# Designing a minibinder against FliW

The target is flagellar assembly factor FliW from Syntrophus aciditrophicus.

Target sequence: MKISTTRFGMIEISESDIILMRRGILGFEESKKYALLYQDVKNPFLWFQSLDDGATAFVVIDPFLLQPYYQPELNDDTLEKLEIDNPEDVALMVIVSIRSNPVLLTANLRAPIVINAAKKKACQVVLEDSRFPIRYDILKNREFLLGGHCYEISATAP

Starting binder sequence: MEKEELFKAFKELAKEKLGIDVDDYEIKYKELGEDFAMAYAIWDEGGFYNLVMLIYDKKNKEYFLYDFGQPIKLQ

A model of the two together, with the target as the first chain:
Amino acid sequence: MKISTTRFGMIEISESDIILMRRGILGFEESKKYALLYQDVKNPFLWFQSLDDGATAFVVIDPFLLQPYYQPELNDDTLEKLEIDNPEDVALMVIVSIRSNPVLLTANLRAPIVINAAKKKACQVVLEDSRFPIRYDILKNREFLLGGHCYEISATAP
Amino acid sequence: MEKEELFKAFKELAKEKLGIDVDDYEIKYKELGEDFAMAYAIWDEGGFYNLVMLIYDKKNKEYFLYDFGQPIKLQ
């Protein structure tokens, strides 16, 4: 499948890599088909690109990189919609937002995108538990700040 | 670390590792608590914000480079 995208130009996506949204992203419910786009295995940010609308894409991150104990409860309706047979097939992504002046980089830990990696089906789920922040400040997470591509200066002889 | 030294490292690492000339954009600085400093650039391209940032760990004297990225391999 080939699609013209606003950010990445023409991209080609294998049919096996197409993710079908069973419950769409809030405000973007018309976009049903998505692909996860990678840059580098060490880059924690991914792009969740709509294949129905080339102008629609979201920056996402694995919430476990921000909170290793992130364990949202998924209700039975979500498990049925996604046809989840094996917990090991579940992947979670959260949408990242950035604002300038002042800089604020946040992740929505209350509304994960839940993906059945085996079946390529996904839902955005709004969690009932208010302890999950909507605007988690990524730049206050020490483990995140240390998890990027590490480059030493002057302390390591080449 | 001096702000000027951080900006120099940011320009060099972003160009070398990401192929991005951050001098094309306004480079900004932010302290992240006592232990970290950040140099960053934010710009709008095609209706999307882009981010490149270099985080310096003052205690361990290490740099960490992040960006929203361009896909190298598409799936």
């Amino acid at each position: 499948m080939k699609i013209s995208t606003t950010r990445f130009g023409m991209i080609e996506i294998s049919e096996s890599d197409i993710i079908l949204m069973r419950r769409g992203i809030l405000g973007f419910e018309e976009s049903k088909k998505y692909a996860l786009l990678y840059q580098d295995v060490k880059n924690p940010f991914l792009w969740f690109q709509s294949l129905d609308d080339g102008a629609t894409a979201f920056v996402v991150i694995d919430p476990f990189l921000l909170q290793p104990y992130y364990q949202p409860e998924l209700n039975d309706d979500t498990l049925e919609k996604l046809e989840i047979d094996n917990p090991e097939d579940v992947a979670l992504m959260v949408i990242v937002s950035i604002r300038s002046n002042p800089v604020l980089l946040t992740a929505n830990l209350r509304a994960p995108i839940v993906i059945n990696a085996a079946k390529k089906k996904a839902c955005q789920v709004v969690l009932e538990d208010s302890r999950f922040p909507i605007r988690y400040d990524i730049l206050k997470n020490r483990e995140f700040l240390l998890g990027g591509h590490c480059y030493e200066i002057s302390a390591t002889a080449p | 670390m001096e702000k000027e030294e951080l900006f120099k490292a940011f320009k060099e690492l972003a160009k070398e590792k990401l192929g991005i000339d951050v001098d094309d954009y306004e480079i900004k600085y932010k302290e992240l608590g006592e232990d970290f400093a950040m140099a960053y650039a934010i710009w709008d391209e095609g209706g999307f914000y882009n981010l490149v940032m270099l985080i310096y760990d003052k205690k361990n004297k290490e740099y960490f480079l992040y960006d929203f990225g361009q896909p190298i391999k598409l799936q």

All structures and binding outcomes here are computed predictions, with no experiments behind them.

1. The first candidate makes two loop substitutions in the starting binder, Gly46Asp and Leu74Phe. Gly46 only grazes the target's Thr6, and Leu74 its Glu12. The variant is predicted to bind about equally well, so neither is kept. The pose shifts and Phe74 meets target Ala55, whose small side chain may offer a ring little to grip.

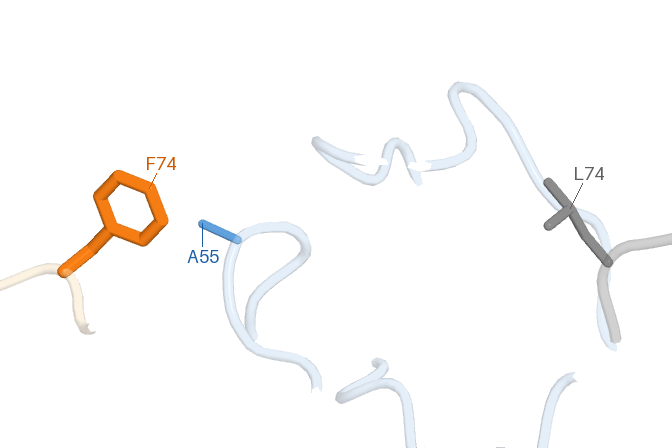
Leu74Phe near target Ala55, with the old binder overlaid on the new pose, the old side chain gray, the new one orange and target residues blue. Only one of the repeated predictions is pictured each time, with dashes for its possible hydrogen bonds; the discussion ignores those that don't recur across predictions.

2. Next come Glu26Lys, Asp67Glu and Phe68Leu. Glu26 has no stable contact with FliW. On the binder's fourth strand, Asp67 hydrogen-bonds to target Gln39 and Asn43, while Phe68 sits against target Phe45, Val59, Val96, Ile98 and Leu105. One would expect this variant to bind far more tightly, and it becomes the current lead. In a shifted pose, Glu67 forms a salt bridge with target Arg7, and Leu68 keeps target Phe45, Val59 and Leu105. The smaller leucine may help the strand settle, though the substitutions' effects cannot be separated here.

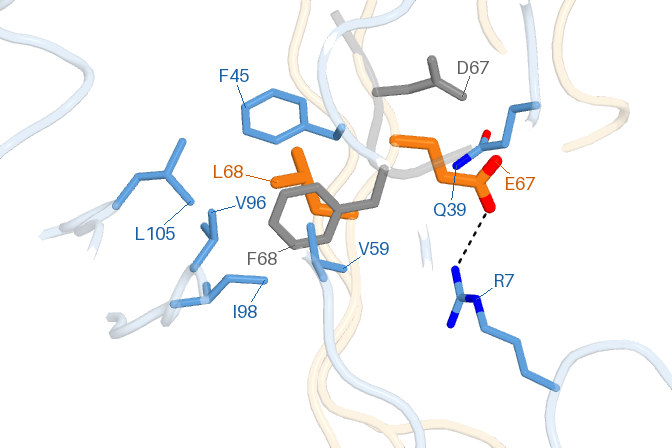
Phe68Leu and Asp67Glu among target Arg7, Gln39, Phe45, Val59 and Leu105.

3. Lys11Ile changes a helix residue with no lasting target contact, and Leu74Phe one that now touches target Phe28 and Phe58. Grafting them onto the current lead leaves its modelled grip about the same, and both are dropped. Phe74 adds target Ala57, but leucine may already cover this patch adequately.

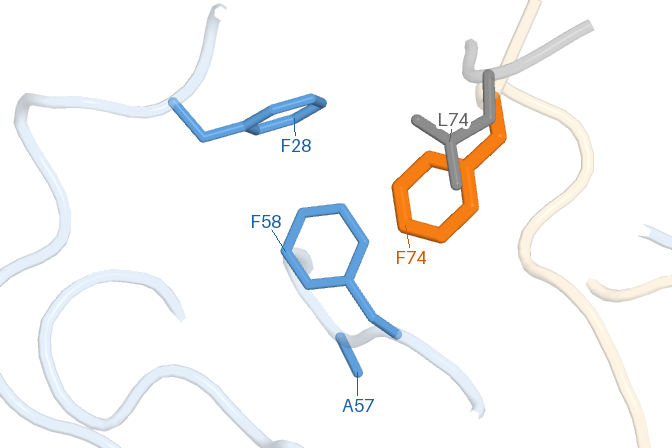
Leu74Phe beside target Phe28, Ala57 and Phe58.

4. Lys11Ile returns with Ala41Val, on the second strand. Neither original residue engages FliW. Versus the current lead, this is predicted to be an equally good binder, so the lead stays. The new side chains also make no steady contact, so their extra hydrophobic surface probably goes unused.

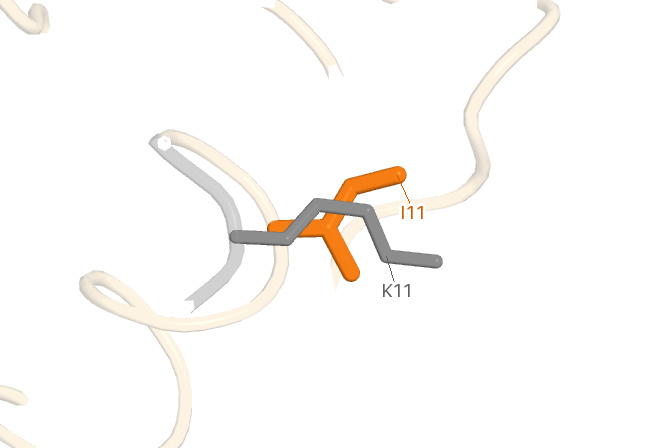
Lys11Ile, with no target residue close enough to draw.

5. This candidate combines Leu13Lys, Tyr49Ile and Gly69Ala. Leu13 has no steady partner, Tyr49 brushes target Ile98, and Gly69 skims target Arg7, Trp47, Val59 and Ile98. With these changes, the binder is expected to bind about equally well, and none is retained. Ile49 rests on target Ile98 and Ala69 on target Trp47, but losses elsewhere may offset them.

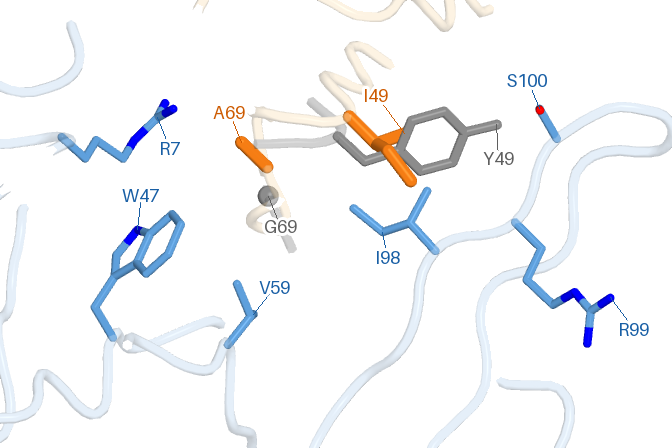
Gly69Ala and Tyr49Ile near target Arg7, Trp47, Val59 and Ile98.

6. Glu16Ile, Asp35Asn and Glu67Asp alter three acidic residues. Glu16 has no target partner, while Asp35 and Glu67 pair with target Arg142 and Arg7, respectively. The computed verdict is neutral, and the lead stands. Asp67 keeps its salt bridge, suggesting that either acid serves. Uncharged Asn35 loses its bridge, which may therefore be dispensable.

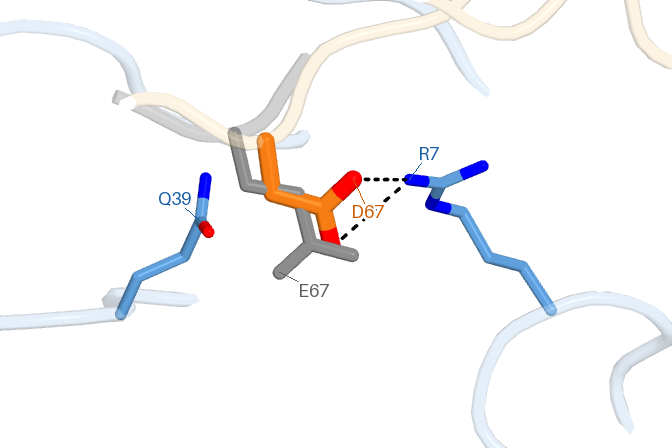
Glu67Asp beside target Arg7 and Gln39.

7. Phe48Asp and Gly69Trp follow. Phe48, on the third strand, lies against target Thr6, Arg7, Trp47 and Ala57, while Gly69 makes only glancing contacts. The variant is predicted to bind about as well as the lead and is set aside. Asp48 forms a salt bridge with target Arg7, and Trp69 reaches target Arg7, Phe8, Gln39 and Trp47, perhaps compensating for the lost ring.

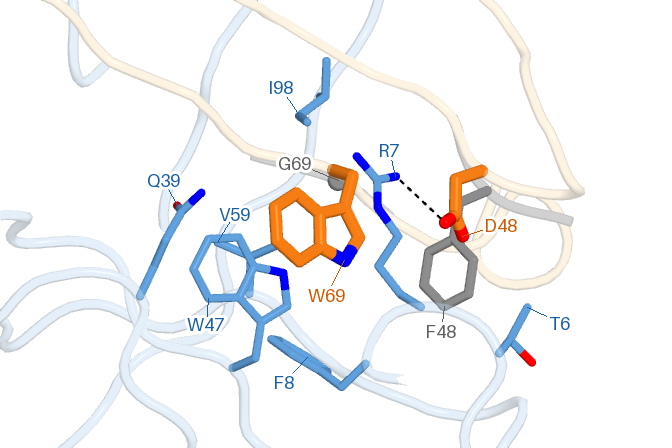
Gly69Trp and Phe48Asp around target Thr6, Arg7, Phe8, Gln39 and Trp47.

8. Tyr49Leu and Tyr63Phe replace tyrosines that graze target Ile98 and touch target Ala157, respectively. One would expect tighter binding, and this candidate becomes the current lead. Leu49 nestles against target Ile98, while Phe63 contacts target Ile153 and Ala155 and makes a backbone hydrogen bond with the former. Closer hydrophobic packing at either site could explain the gain.

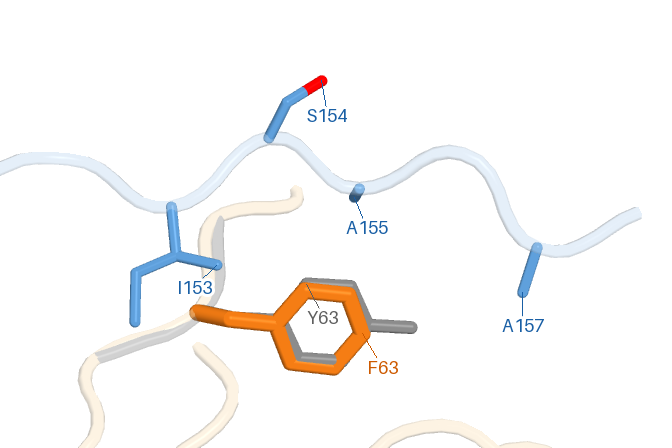
Tyr63Phe alongside target Ile153, Ser154, Ala155 and Ala157.

9. Ile42Leu comes with Leu68Phe. Ile42 touches target Ser100 and Val103, and Leu68 target Phe45, Val59 and Leu105. Grafting the pair onto the lead greatly loosens its predicted grip, so both are discarded. Leu42 loses target Val103, while Phe68 adds target Val96 and Ile98. More contact need not mean a better fit: the ring may crowd the interface, consistent with candidate 2, although Leu42 could also be responsible.

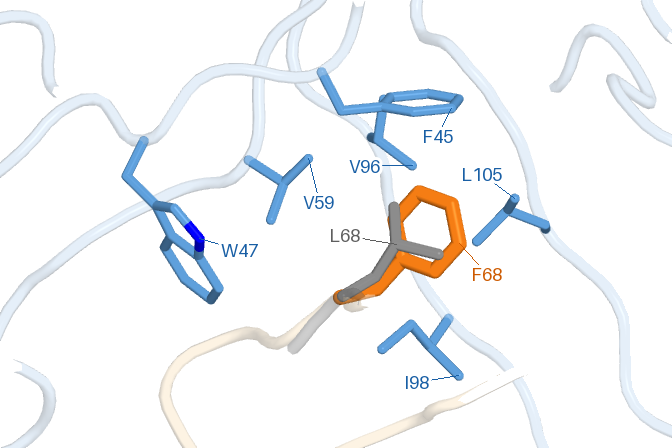
Leu68Phe among target Phe45, Val59, Val96, Ile98 and Leu105.

10. Phe48Glu and Gly69Phe revisit the ring beside target Thr6 and Arg7 and the glycine skirting target Trp47, Val59 and Ile98. Versus the lead, this is predicted to be a slightly weaker binder, and it is dropped. Glu48 pairs with target Arg7, and Phe69 covers target Arg7, Phe8, Gln39 and Trp47. As in candidate 7, Leu68 loses target Val59, hinting that a bulky neighbor displaces it.

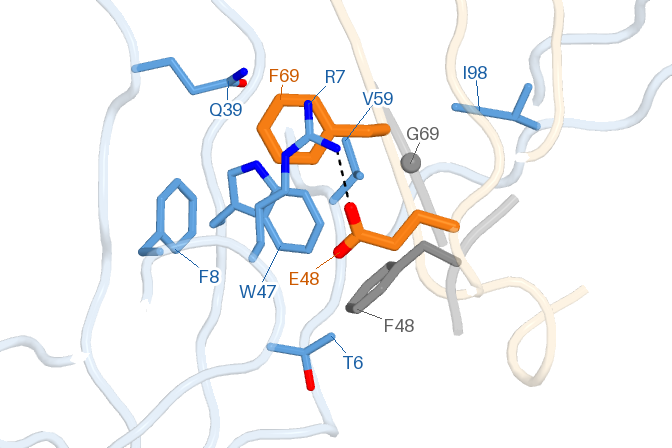
Phe48Glu and Gly69Phe near target Arg7, Phe8, Gln39 and Trp47.

11. This candidate carries Leu13Tyr, Gly46Arg and Tyr66Glu. Leu13 now touches target Ile153, Gly46 grazes target Thr6, and Tyr66 lies against target Pro44, Phe45, Phe144 and Cys150. With these changes, the binder is expected to bind far worse, so the lead stays. Tyr13 meets target Ala155, and Arg46 remains peripheral. Glu66 hydrogen-bonds to target Asn43 but keeps only Phe45 of its former partners. Putting a charge in this hydrophobic patch is a likely cause, though it is not tested alone.

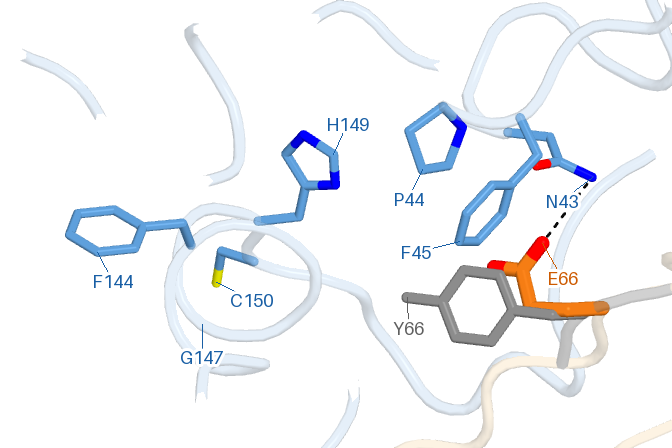
Tyr66Glu beside target Asn43, Pro44, Phe45, Phe144 and Cys150.

12. Glu62Tyr, Tyr66Trp and Lys73Leu are tried together. Glu62 sits near the like charge of target Glu152, Tyr66 occupies the patch just described, and Lys73 leans on target Phe28. The computed verdict is a probable loss, and none is kept. Tyr62 hydrogen-bonds to the target backbone and Trp66 retains target Pro44, Phe45 and Phe144, but Leu73 disengages. That change, or packing lost elsewhere, may outweigh the additions.

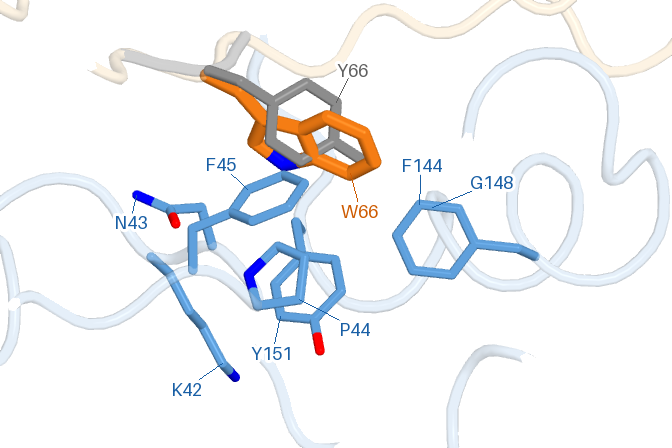
Tyr66Trp among target Asn43, Pro44, Phe45, Phe144 and Tyr151.

13. Next are Leu49His, Glu67Asp and Leu74Tyr. Leu49 touches target Ile98, Glu67 pairs with target Arg7, and Leu74 has no steady contact in this lead. The variant is predicted to bind about equally and is not adopted. Asp67 preserves the salt bridge. Tyr74 reaches target Phe28, Phe58 and Ile95, possibly balancing His49's fainter contact with target Ile98.

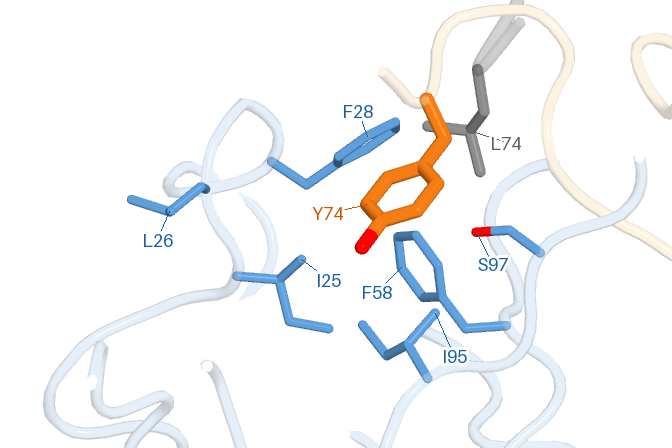
Leu74Tyr near target Phe28, Phe58 and Ile95.

14. Ile20Met and Lys28Glu accompany Leu74Phe. Of the original residues, only Lys28 engages the target, through a hydrogen bond to its Asn101. One would expect this variant to bind about as tightly as the lead, which stays. Phe74 finds target Phe28, Phe58 and Ile95, but Glu28 loses the hydrogen bond and contacts with target Leu145 slip, perhaps cancelling any benefit.

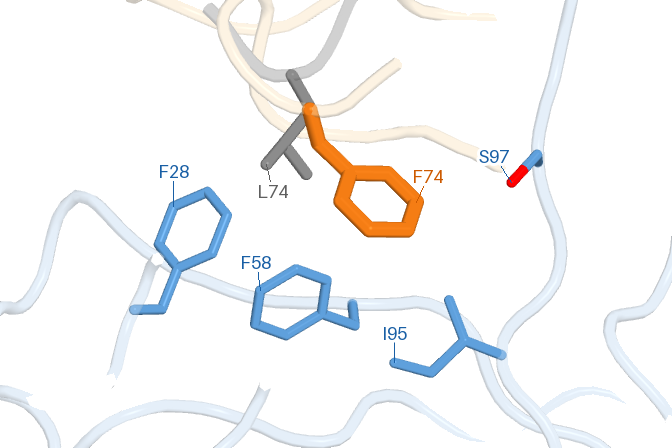
Leu74Phe with target Phe28, Phe58, Ile95 and Ser97.

15. Here Leu74Phe joins Tyr25Lys and Phe63Tyr. Tyr25 and Leu74 lack stable partners, while Phe63 touches target Ile153 and Ala155. Grafting these onto the lead leaves its modelled grip essentially unchanged, and none carries forward. Phe74 reaches the same hydrophobic patch, but Tyr63 gives up both packing and backbone bonding with target Ile153, which may even the trade.

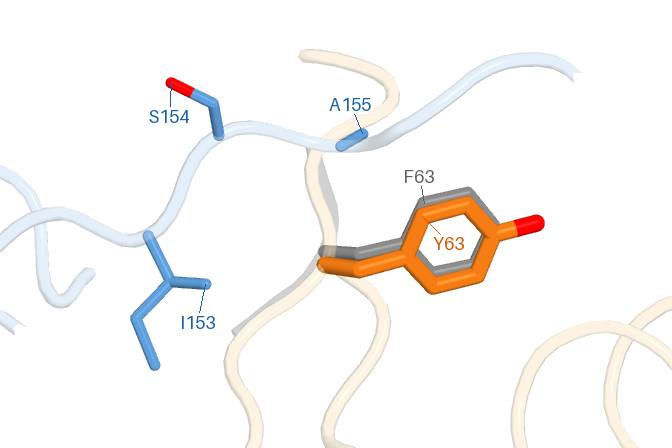
Phe63Tyr alongside target Ile153, Ser154 and Ala155.

16. Asp24Glu, Gly46Asp and Leu74Phe all fall in loops. Asp24 and Leu74 make no steady contact, and Gly46 brushes target Thr6. This variant is predicted to be the slightly stronger binder and becomes the current lead. Only Phe74 gains contacts, with target Phe28, Phe58 and Ile95, and nothing is lost elsewhere. Aromatic packing plausibly helps, though the other substitutions may contribute and earlier Phe74 candidates were neutral.

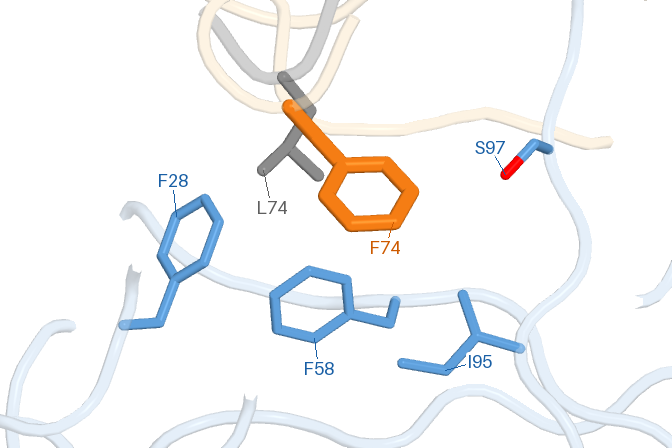
Leu74Phe beside target Phe28, Phe58, Ile95 and Ser97.

17. Asp57Gln and Phe64Tyr change strand residues that lightly touch the target's helical Leu146 and Leu145, respectively. With both made, the binder is expected to bind about equally well, so the lead holds. Gln57 remains marginal, and Tyr64 meets target Glu152. Both positions may be too peripheral to matter much.

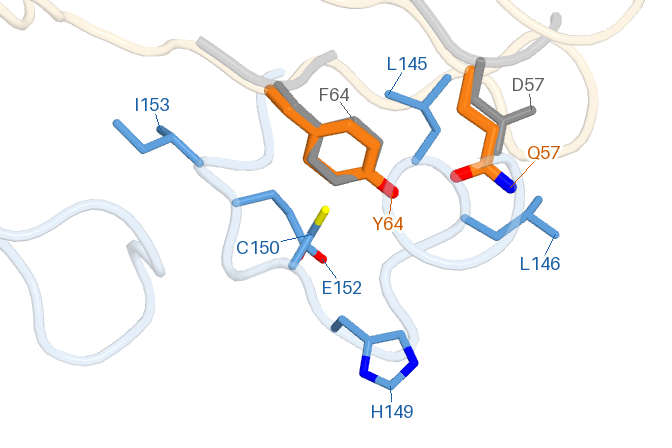
Phe64Tyr and Asp57Gln near target Leu145, Leu146 and Glu152.

18. Glu67Lys and Lys73Gly replace the residues that pair with target Arg7 and rest on target Phe28. The computed verdict is a slight loss, and both are dropped. Lys67 loses the salt bridge and only skims target Trp47, while Gly73 makes no stable contact. A positive charge near arginine and the missing side chain at 73 could each contribute.

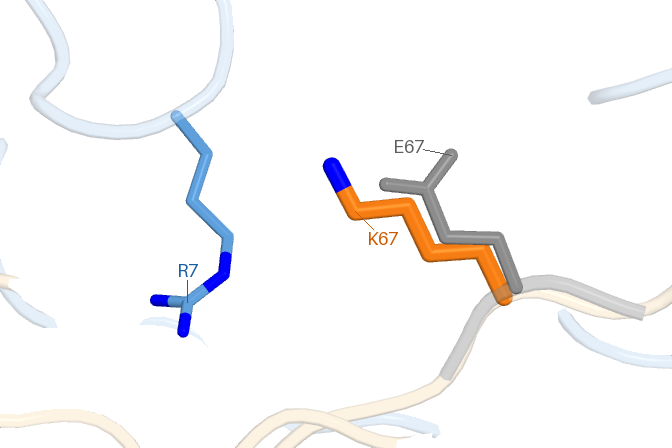
Glu67Lys beside target Arg7.

The best design overall is candidate 16, predicted to bind far better than the start, with a confidently modelled interface. It carries Asp24Glu, Glu26Lys, Gly46Asp, Tyr49Leu, Tyr63Phe, Asp67Glu, Phe68Leu and Leu74Phe.

Final binder sequence: MEKEELFKAFKELAKEKLGIDVDEYKIKYKELGEDFAMAYAIWDEDGFLNLVMLIYDKKNKEFFLYELGQPIKFQ

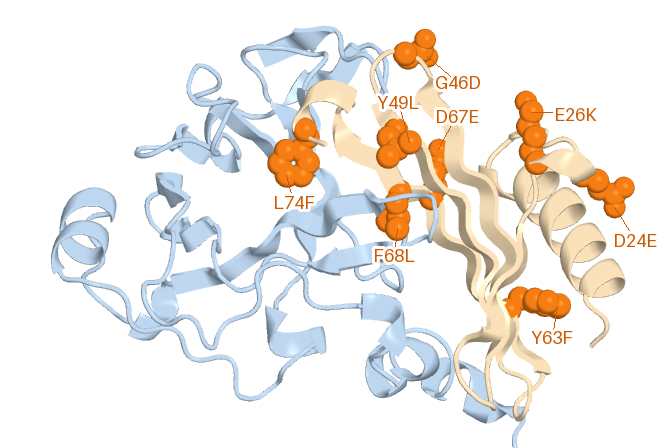
The final complex, with the target pale blue, the binder pale orange and side chains that differ from the start as orange spheres.

The predictions favor a largely hydrophobic sheet face, anchored by the binder's fourth strand. That strand offers tyrosine at 66 to target Pro44, Phe45 and Phe144, either acidic residue at 67 to target Arg7, and leucine at 68 to target Phe45, Val59 and Leu105. Leucine at 49 suits target Ile98, although it arrived together with Phe63, which has no steady contact in the final model. Phenylalanine at 74 may add a little against target Phe28, Phe58 and Ile95. Binder Leu32, Phe36, Met38, Met53 and Ile55 cover the target's helical surface around Leu139 and Leu145, but were never varied.

The predictions argue most against glutamate at binder position 66 and phenylalanine at 68, and more mildly against lysine at 67, though each came with other substitutions. Large rings at 69 paired with acids at 48 bring no predicted benefit, and neither does adding hydrophobic side chains away from the interface.